# Fitting a nanobody to an acidic helical surface

How can a binder cover exposed hydrophobic side chains while satisfying the charges around them? This site on a DUF2018 family protein from Campylobacterales poses that problem, with helices that mix methionine, valine and leucine with many aspartates and glutamates.

Target sequence: MSELQYLPLLNVEYFKAFNNTENIEIQNAVKISLMMVKGFREILDELNFDEEKLRTLQFNLDDNYEVVEEIFKTMNESEIKKNLDDLLTQMVKLEMEIGDLILEHRHAS

Starting nanobody (VHH): EVQLVESGGGVVQPGGSLRLSCVASRIIYQPLMVAWYRQTPGNQRDWLATIVRNGRTLYADSVKGRFTVSRDNAKNTVYLQMNSLRPEDTALYYCRDGRDVYWGQGTLVTVSS

Computed backbone of the complex, before any changes:
Amino acid sequence: MSELQYLPLLNVEYFKAFNNTENIEIQNAVKISLMMVKGFREILDELNFDEEKLRTLQFNLDDNYEVVEEIFKTMNESEIKKNLDDLLTQMVKLEMEIGDLILEHRHAS
Amino acid sequence: EVQLVESGGGVVQPGGSLRLSCVASRIIYQPLMVAWYRQTPGNQRDWLATIVRNGRTLYADSVKGRFTVSRDNAKNTVYLQMNSLRPEDTALYYCRDGRDVYWGQGTLVTVSS
């Protein structure tokens, strides 16, 4: 099942919600998240389906999720906290979608 | 390598409840996220719910309010509590580690009078 069209973080406009934050930890976490999204797009654009790169990205998403979660749980209620909550949700969905893509590819061959 | 085994399926009347279990084969391995899916014959698997190690839960709109995902770390088990069951919930149910790309055998739920 492909849910890629329903993942807002795959649109670069998604990350504009984090513009102008003064917190360096949030800035770094968002930058890493954006790099992972760009990395995902690059993997999908490759001529051959590269399962190993996709699985590596899944492990990196796990690690980044833990970093963002640690920042999130220390924050007071704010607009930026709500945006981080949504980013955490989107990262989980992206990791699941990567798994679905791998499964679909295995079945098509 | 994580091996997850589904259980708890059965036959239940409309309006009934059932709790499915997803047990990890290795007690020291705890996946970051576990997701539940279901499949009817001739259709793709539908995602239902996900639970993350730190307690975050996600639900598909179709089951929100009726299904609850939870975990018991001591038993290395993830549960799907299904309430207010309907005939359209009849399906083969699967759990999957978010990083794994394997399907188990599933557990069959039949909602029928």
């Amino acid at each position: 099942m492909s849910e890629l069209q329903y993942l807002p973080l795959l649109n670069v406009e998604y990350f504009k919600a984090f513009n102008n934050t003064e917190n360096i930890e949030i800035q770094n976490a968002v930058k890493i998240s954006l790099m992972m999204v760009k990395g995902f797009r690059e993997i999908l654009d490759e001529l051959n389906f590269d399962e190993e790169k996709l699985r590596t990205l899944q492990f990196n998403l796990d690690d980044n999720y833990e970093v963002v979660e640690e920042i999130f749980k220390t924050m007071n209620e704010s607009e930026i906290k709500k945006n981080l909550d949504d980013l955490l949700t989107q990262m989980v969905k992206l990791e699941m979608e990567i798994g679905d893509l791998i499964l679909e590819h295995r079945h098509a061959s | 390598e994580v091996q997850l085994v589904e259980s708890g399926g059965g036959v239940v009347q409309p309006g009934g409840s059932l709790r499915l279990s997803c047990v990890a084969s290795r007690i020291i391995y705890q996946p970051l996220m576990v997701a539940w899916y279901r499949q009817t014959p001739g259709n793709q698997r539908d995602w239902l719910a996900t639970i993350v190690r730190n307690g975050r839960t996600l639900y598909a709109d179709s089951v929100k309010g009726r299904f609850t995902v939870s975990r018991d770390n001591a038993k290395n088990t993830v549960y799907l509590q299904m309430n207010s069951l309907r005939p359209e919930d009849t399906a083969l149910y699967y759990c999957r580690d978010g990083r794994d790309v394997y399907w188990g055998q599933g557990t069959l739920v039949t909602v029928s009078s």

All structures and outcomes here come from computation, not from measured affinities. Numbering is sequential along each chain. Mutations are always in the binder, and each variant is built from, and compared with, the best design so far.

## CDR3 and its neighbouring loops

What does R96→K + G98→R + V101→A do? Binder R96 bonds to target D100 and the M96 backbone, G98 makes little contact, and V101 rests against target R55, I102, L103 and R106.

Prediction: It scores below the start. R98 pairs with target D62 and E95, but binder R99 loses its salt bridge, K96 lacks the backbone bond, and A101 touches only target R106. These losses probably outweigh the gain.

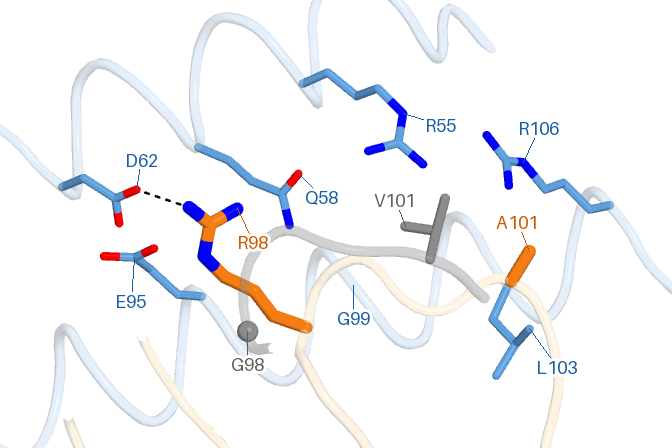
V101→A and G98→R near target D62, E95 and R106, with old side chains gray, new ones orange and target residues blue. Here and below, any dashes link polar atoms that lie close in one sampled model; the text goes by what most predictions agree on, which may be fewer bonds.

What about R53→V + R99→Y? These arginines form salt bridges with target E66 and D62, respectively.

Prediction: The modelled interaction gets much weaker, and no reliable pose emerges. Removing both salt bridges may be responsible, but neither mutation can be singled out.

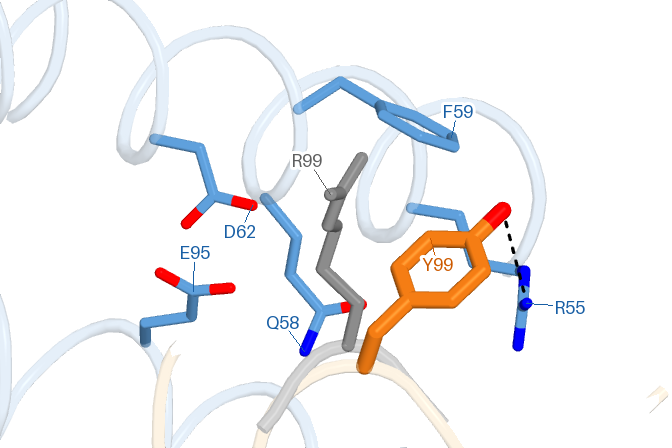
R99→Y with target Q58, F59 and D62.

How does L32→F + G98→S fare? L32 in CDR1 lies against target D62 and Y65, while G98 in CDR3 grazes target Q58 and E95.

Prediction: It is predicted to bind better, and both mutations are kept. F32 also reaches target E66, and S98 hydrogen-bonds to target E95 and, through its backbone, Q58. Either the broader ring or the added bonds could help.

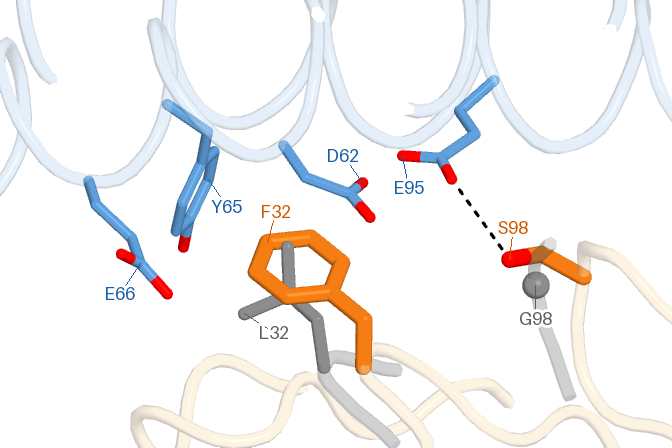
L32→F and G98→S beside target D62, Y65, E66 and E95.

What follows from L58→V + R99→Y? L58 in CDR2 covers target T89, V92 and K93, while R99 contacts target R55 and F59 and pairs with D62.

Prediction: It scores above the best design so far and replaces it. V58 keeps the same partners. Y99 lies along target R55, Q58, F59 and D62, hydrogen-bonding to all but F59, so a ring plausibly fills this patch better. Tyrosine is evidently tolerated here, which casts suspicion on R53→V in the earlier pairing.

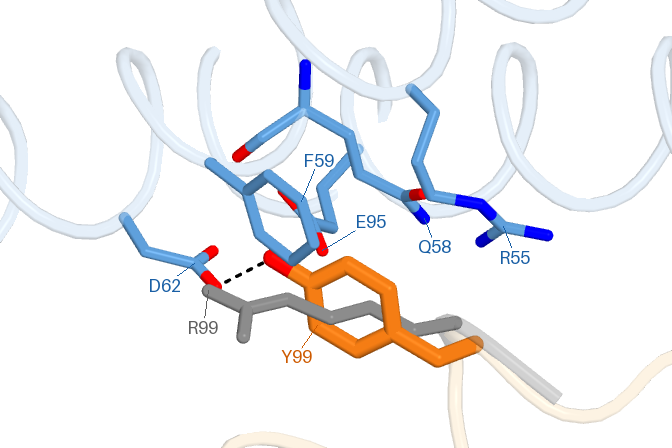
R99→Y against target R55, Q58, F59 and D62.

What happens with N54→R + S98→E + Y99→D? N54 hydrogen-bonds to target E69, S98 to target Q58 and E95, and Y99 covers the patch around target F59.

Prediction: Binding is predicted to be far worse, with no dependable pose. The new carboxylates would sit near target D62 and E95, making repulsion a likely cause.

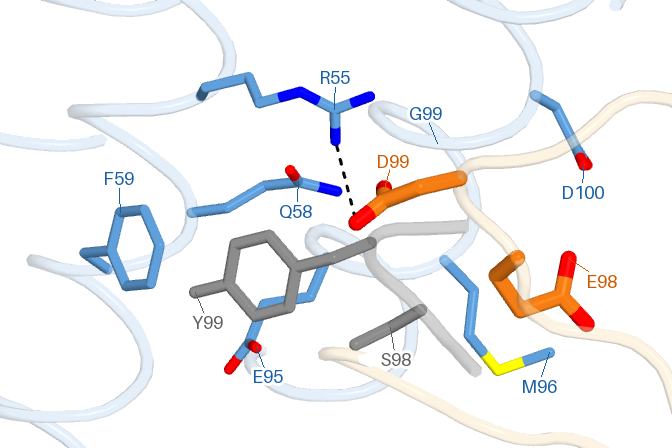
Y99→D and S98→E with target Q58, F59 and E95.

And V34→I + N54→S + D100→A? V34 has no stable contact, N54 bonds to target E69, and binder D100 only brushes target L103.

Prediction: Together they are expected to enhance affinity, and all are carried forward. S54 keeps the bond, I34 has no stable contact either, and A100 stays peripheral. Binder M33 and W47 gain contact with target M96 as binder A35 and Y37 lose it. The contacts explain little, though shedding a negative charge may suit this acidic target.

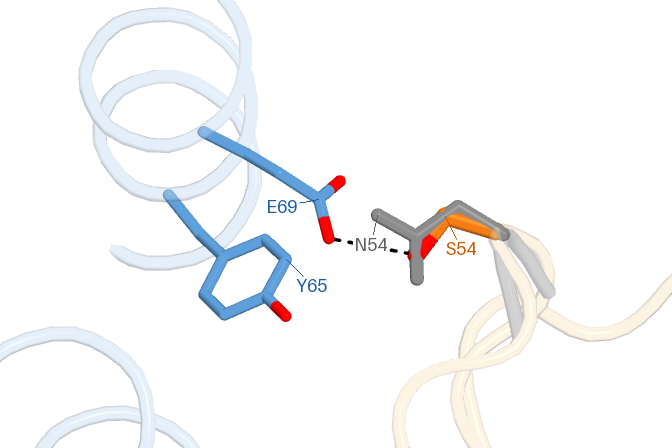
N54→S near target Y65 and E69.

## Around target V92, M96 and D100

What comes of T50→I + V52→T + R96→K? T50 touches target V92 and M96, V52 touches target Y65, and R96 bonds to target D100 and the M96 backbone.

Prediction: The modelled interaction gets weaker. I50 keeps its partners and T52 shifts to target V92. K96 retains the salt bridge but again lacks the backbone bond, suggesting that charge alone cannot replace arginine's branched hydrogen-bonding tip.

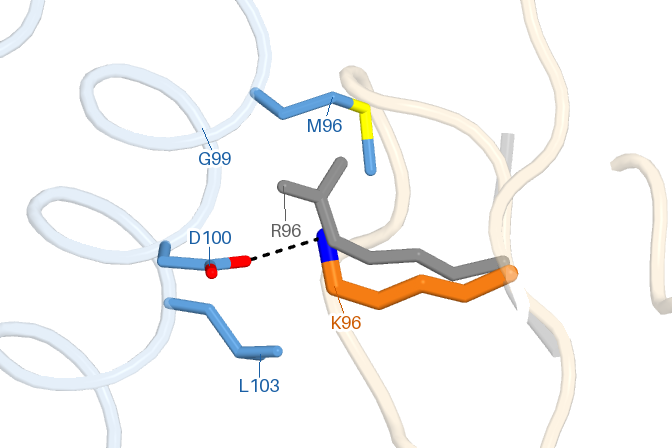
R96→K beside target M96, G99, D100 and L103.

How does M33→Q + V58→L + Y99→S compare? M33 lies on target V92, E95 and M96, V58 on target T89, V92 and K93, and Y99 on target R55, Q58 and F59.

Prediction: It is predicted to bind worse. Q33 gains hydrogen bonds to target E95 and the V92 backbone, but L58 loses target K93 and S99 makes only a backbone bond. The new polar bonds apparently do not repay the lost packing.

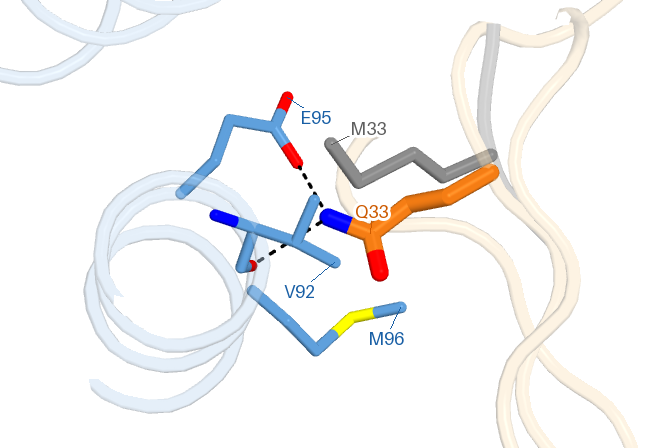
M33→Q among target V92, E95 and M96.

What is the effect of T50→V + S98→N? T50 meets target V92 and M96, and the S98 backbone bonds to target Q58.

Prediction: The pair is expected to reduce affinity. Those contacts survive and N98 adds a bond to target E95, while the framework loses touch with target E3 and L4. The contacts offer no clear cause.

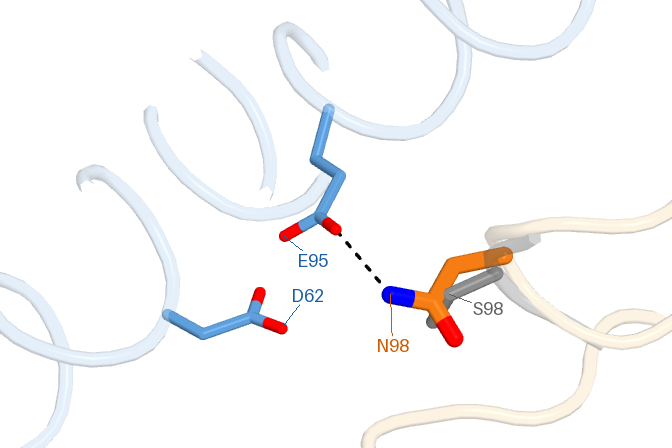
S98→N near target D62 and E95.

Where does R96→N + Y99→N land? R96 engages target M96, G99, D100 and L103, while Y99 covers the target's F59 patch and bonds to its D62.

Prediction: It scores below the best design so far. N96 merely grazes target L103, and N99 target R55. Asparagine seems too short for either job.

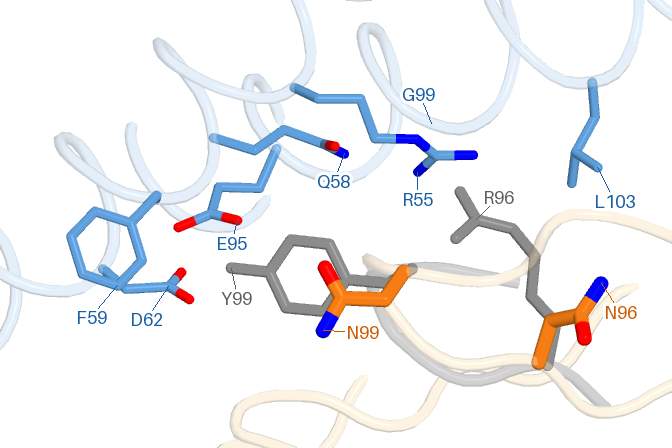
Y99→N and R96→N with target R55, F59, D62 and L103.

What does T50→A + R96→S + S98→L change? T50 contacts target V92 and M96, R96 pairs with target D100, and S98 bonds to target Q58.

Prediction: A large drop in affinity is expected. A50 keeps only target M96, S96 has no stable partner, and L98 trades its bond for contact with target E95. Binder Y37 also releases target D100, so abandoning that carboxylate probably contributes.

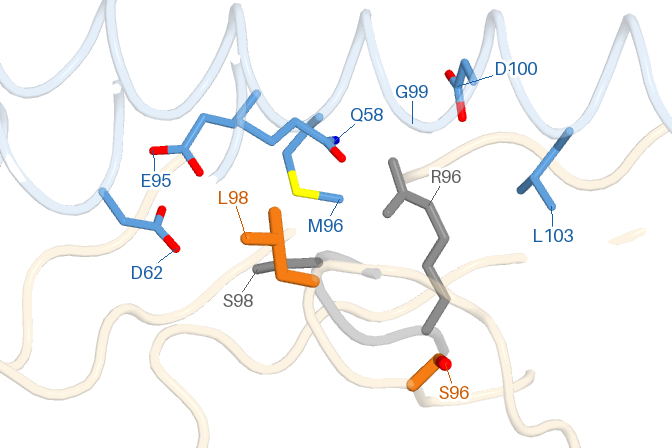
S98→L and R96→S near target Q58, E95, M96 and D100.

What if the variant carries A35→E + Y99→S? A35 lightly touches target M96, and Y99 spans target R55, Q58, F59 and D62.

Prediction: It scores far below the best design so far and cannot be placed reliably. Y99→S appeared earlier with a smaller drop, hinting that a charge beside the target's methionine does additional harm.

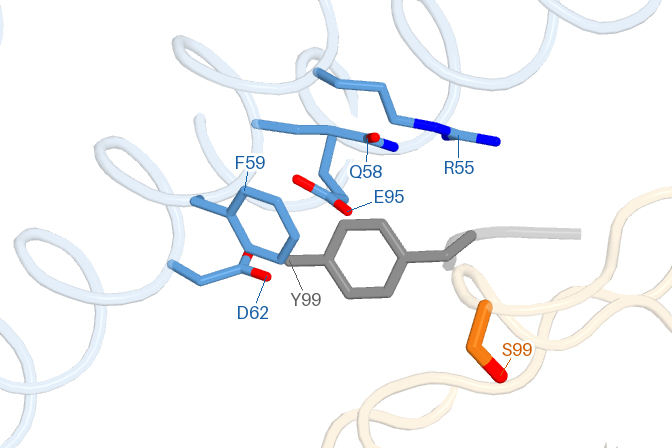
Y99→S, with the variant laid onto the earlier design's pose, near target R55, Q58, F59 and D62.

## Along the target helix from R55 to E69

How does F32→L + Y99→F perform? F32 touches target D62, Y65 and E66, while Y99 covers the target's F59 patch and bonds to its D62.

Prediction: The modelled interaction is essentially unchanged, and the variant is not kept. L32 loses target Y65, which binder M33 picks up. F99 covers the same patch, suggesting that the ring matters more than the hydroxyl.

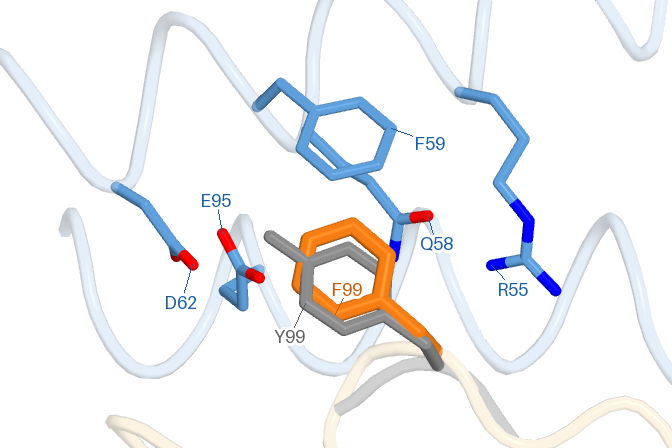
Y99→F against target R55, Q58, F59 and D62.

What results from R53→H + Y59→F? R53 forms a salt bridge with target E66, and Y59 skims target E3 and K93.

Prediction: It scores about level, so the best design so far stands. H53 hydrogen-bonds to target E66, and binder F59 remains marginal. A polar partner for that glutamate may be enough.

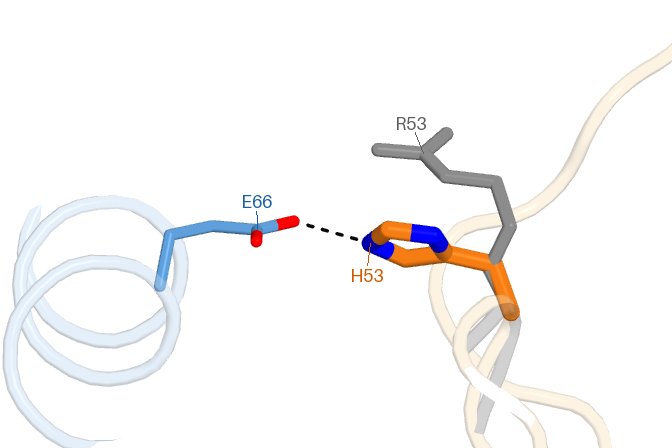
R53→H beside target E66.

What about S54→F + S98→H? S54 hydrogen-bonds to target E69, and the S98 backbone to target Q58.

Prediction: It is predicted to bind much worse. F54 gives up its bond to lie on target D62 and E66, and H98 reaches target M96. Binder F32 loses target Y65 and E66, and binder Y37 its bond to target D100. The added bulk seems to displace the binder.

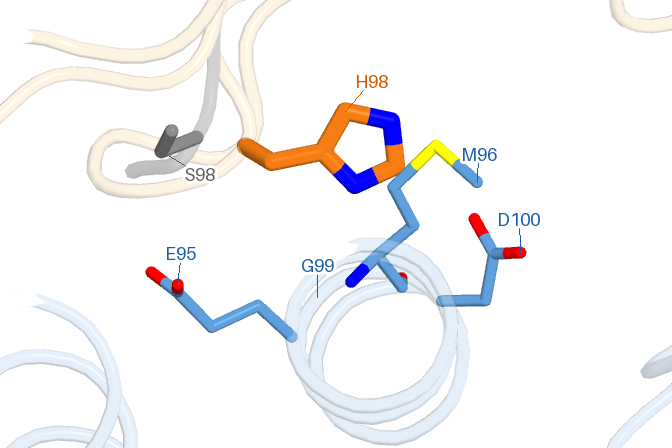
S98→H near target E95, M96, G99 and D100.

How does S98→W + Y99→Q turn out? S98 holds target Q58 through its backbone, while Y99 rests on target R55, Q58 and F59.

Prediction: The modelled interaction weakens. W98 adds a bond to target D62, but Q99 manages only contact with target F59 and a backbone bond to target R55. Losing the ring at 99 is a plausible cause.

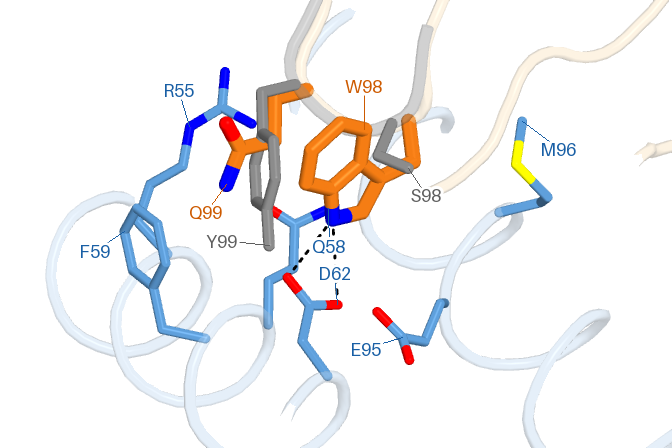
S98→W and Y99→Q with target R55, Q58, F59 and D62.

What does R56→K + S98→G bring? R56 pairs with target D85, hydrogen-bonds to target Y65 and T89 and touches L88, while S98 bonds to target Q58.

Prediction: Expected affinity is about the same, and neither mutation is adopted. K56 reaches the same partners and G98 keeps the backbone bond, which probably explains the tie.

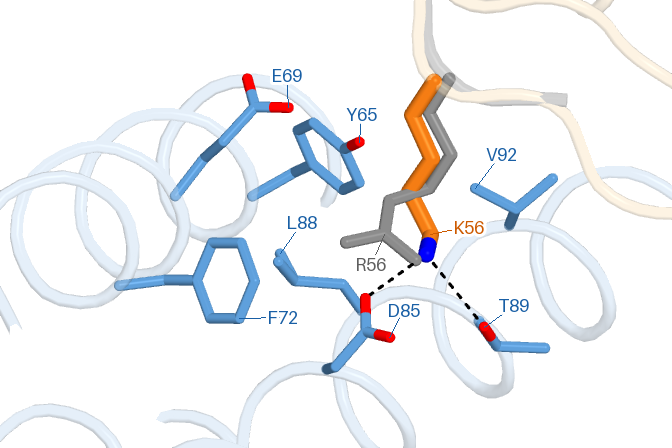
R56→K among target Y65, D85, L88 and T89.

## The whole interface

The overall best design carries L32→F + V34→I + N54→S + L58→V + G98→S + R99→Y + D100→A. It has a confidently modelled interface and is predicted to bind far better than the start.

Final sequence: EVQLVESGGGVVQPGGSLRLSCVASRIIYQPFMIAWYRQTPGNQRDWLATIVRSGRTVYADSVKGRFTVSRDNAKNTVYLQMNSLRPEDTALYYCRDSYAVYWGQGTLVTVSS

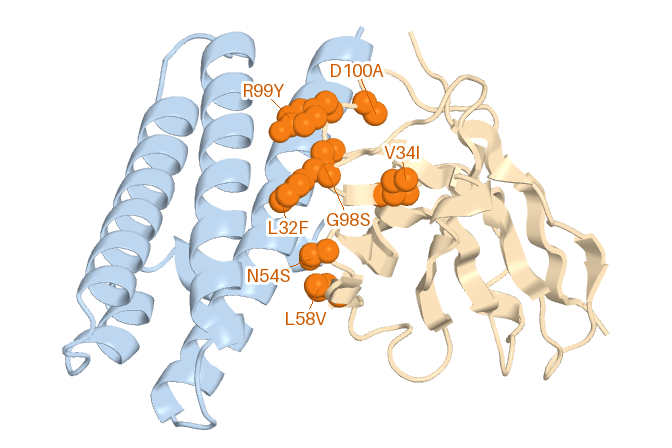
The final complex, with the target pale blue, the binder pale orange and side chains that differ from the start as orange spheres.

Because mutations always came in groups, individual roles are inferred. The predictions favor arginine at binder 96, bonding to target D100 and the M96 backbone, and an aromatic ring at binder 99 against target R55, Q58 and F59. Binder M33, W47, T50 and V58 cover the hydrophobic patch around target V92 and M96. In CDR2, they favor a hydrogen-bond donor at 53 for target E66, a small polar residue at 54 for target E69, and a positive charge at 56 for target D85.

Binder 32 accepts phenylalanine or leucine, and 98 serine or glycine: F32 and S98 helped together, yet each was reverted in a variant that tied. The predictions favor avoiding anything larger at 98, any of the tested replacements for R96, non-aromatic residues at 99, bulk at 54, and new acidic side chains facing the target.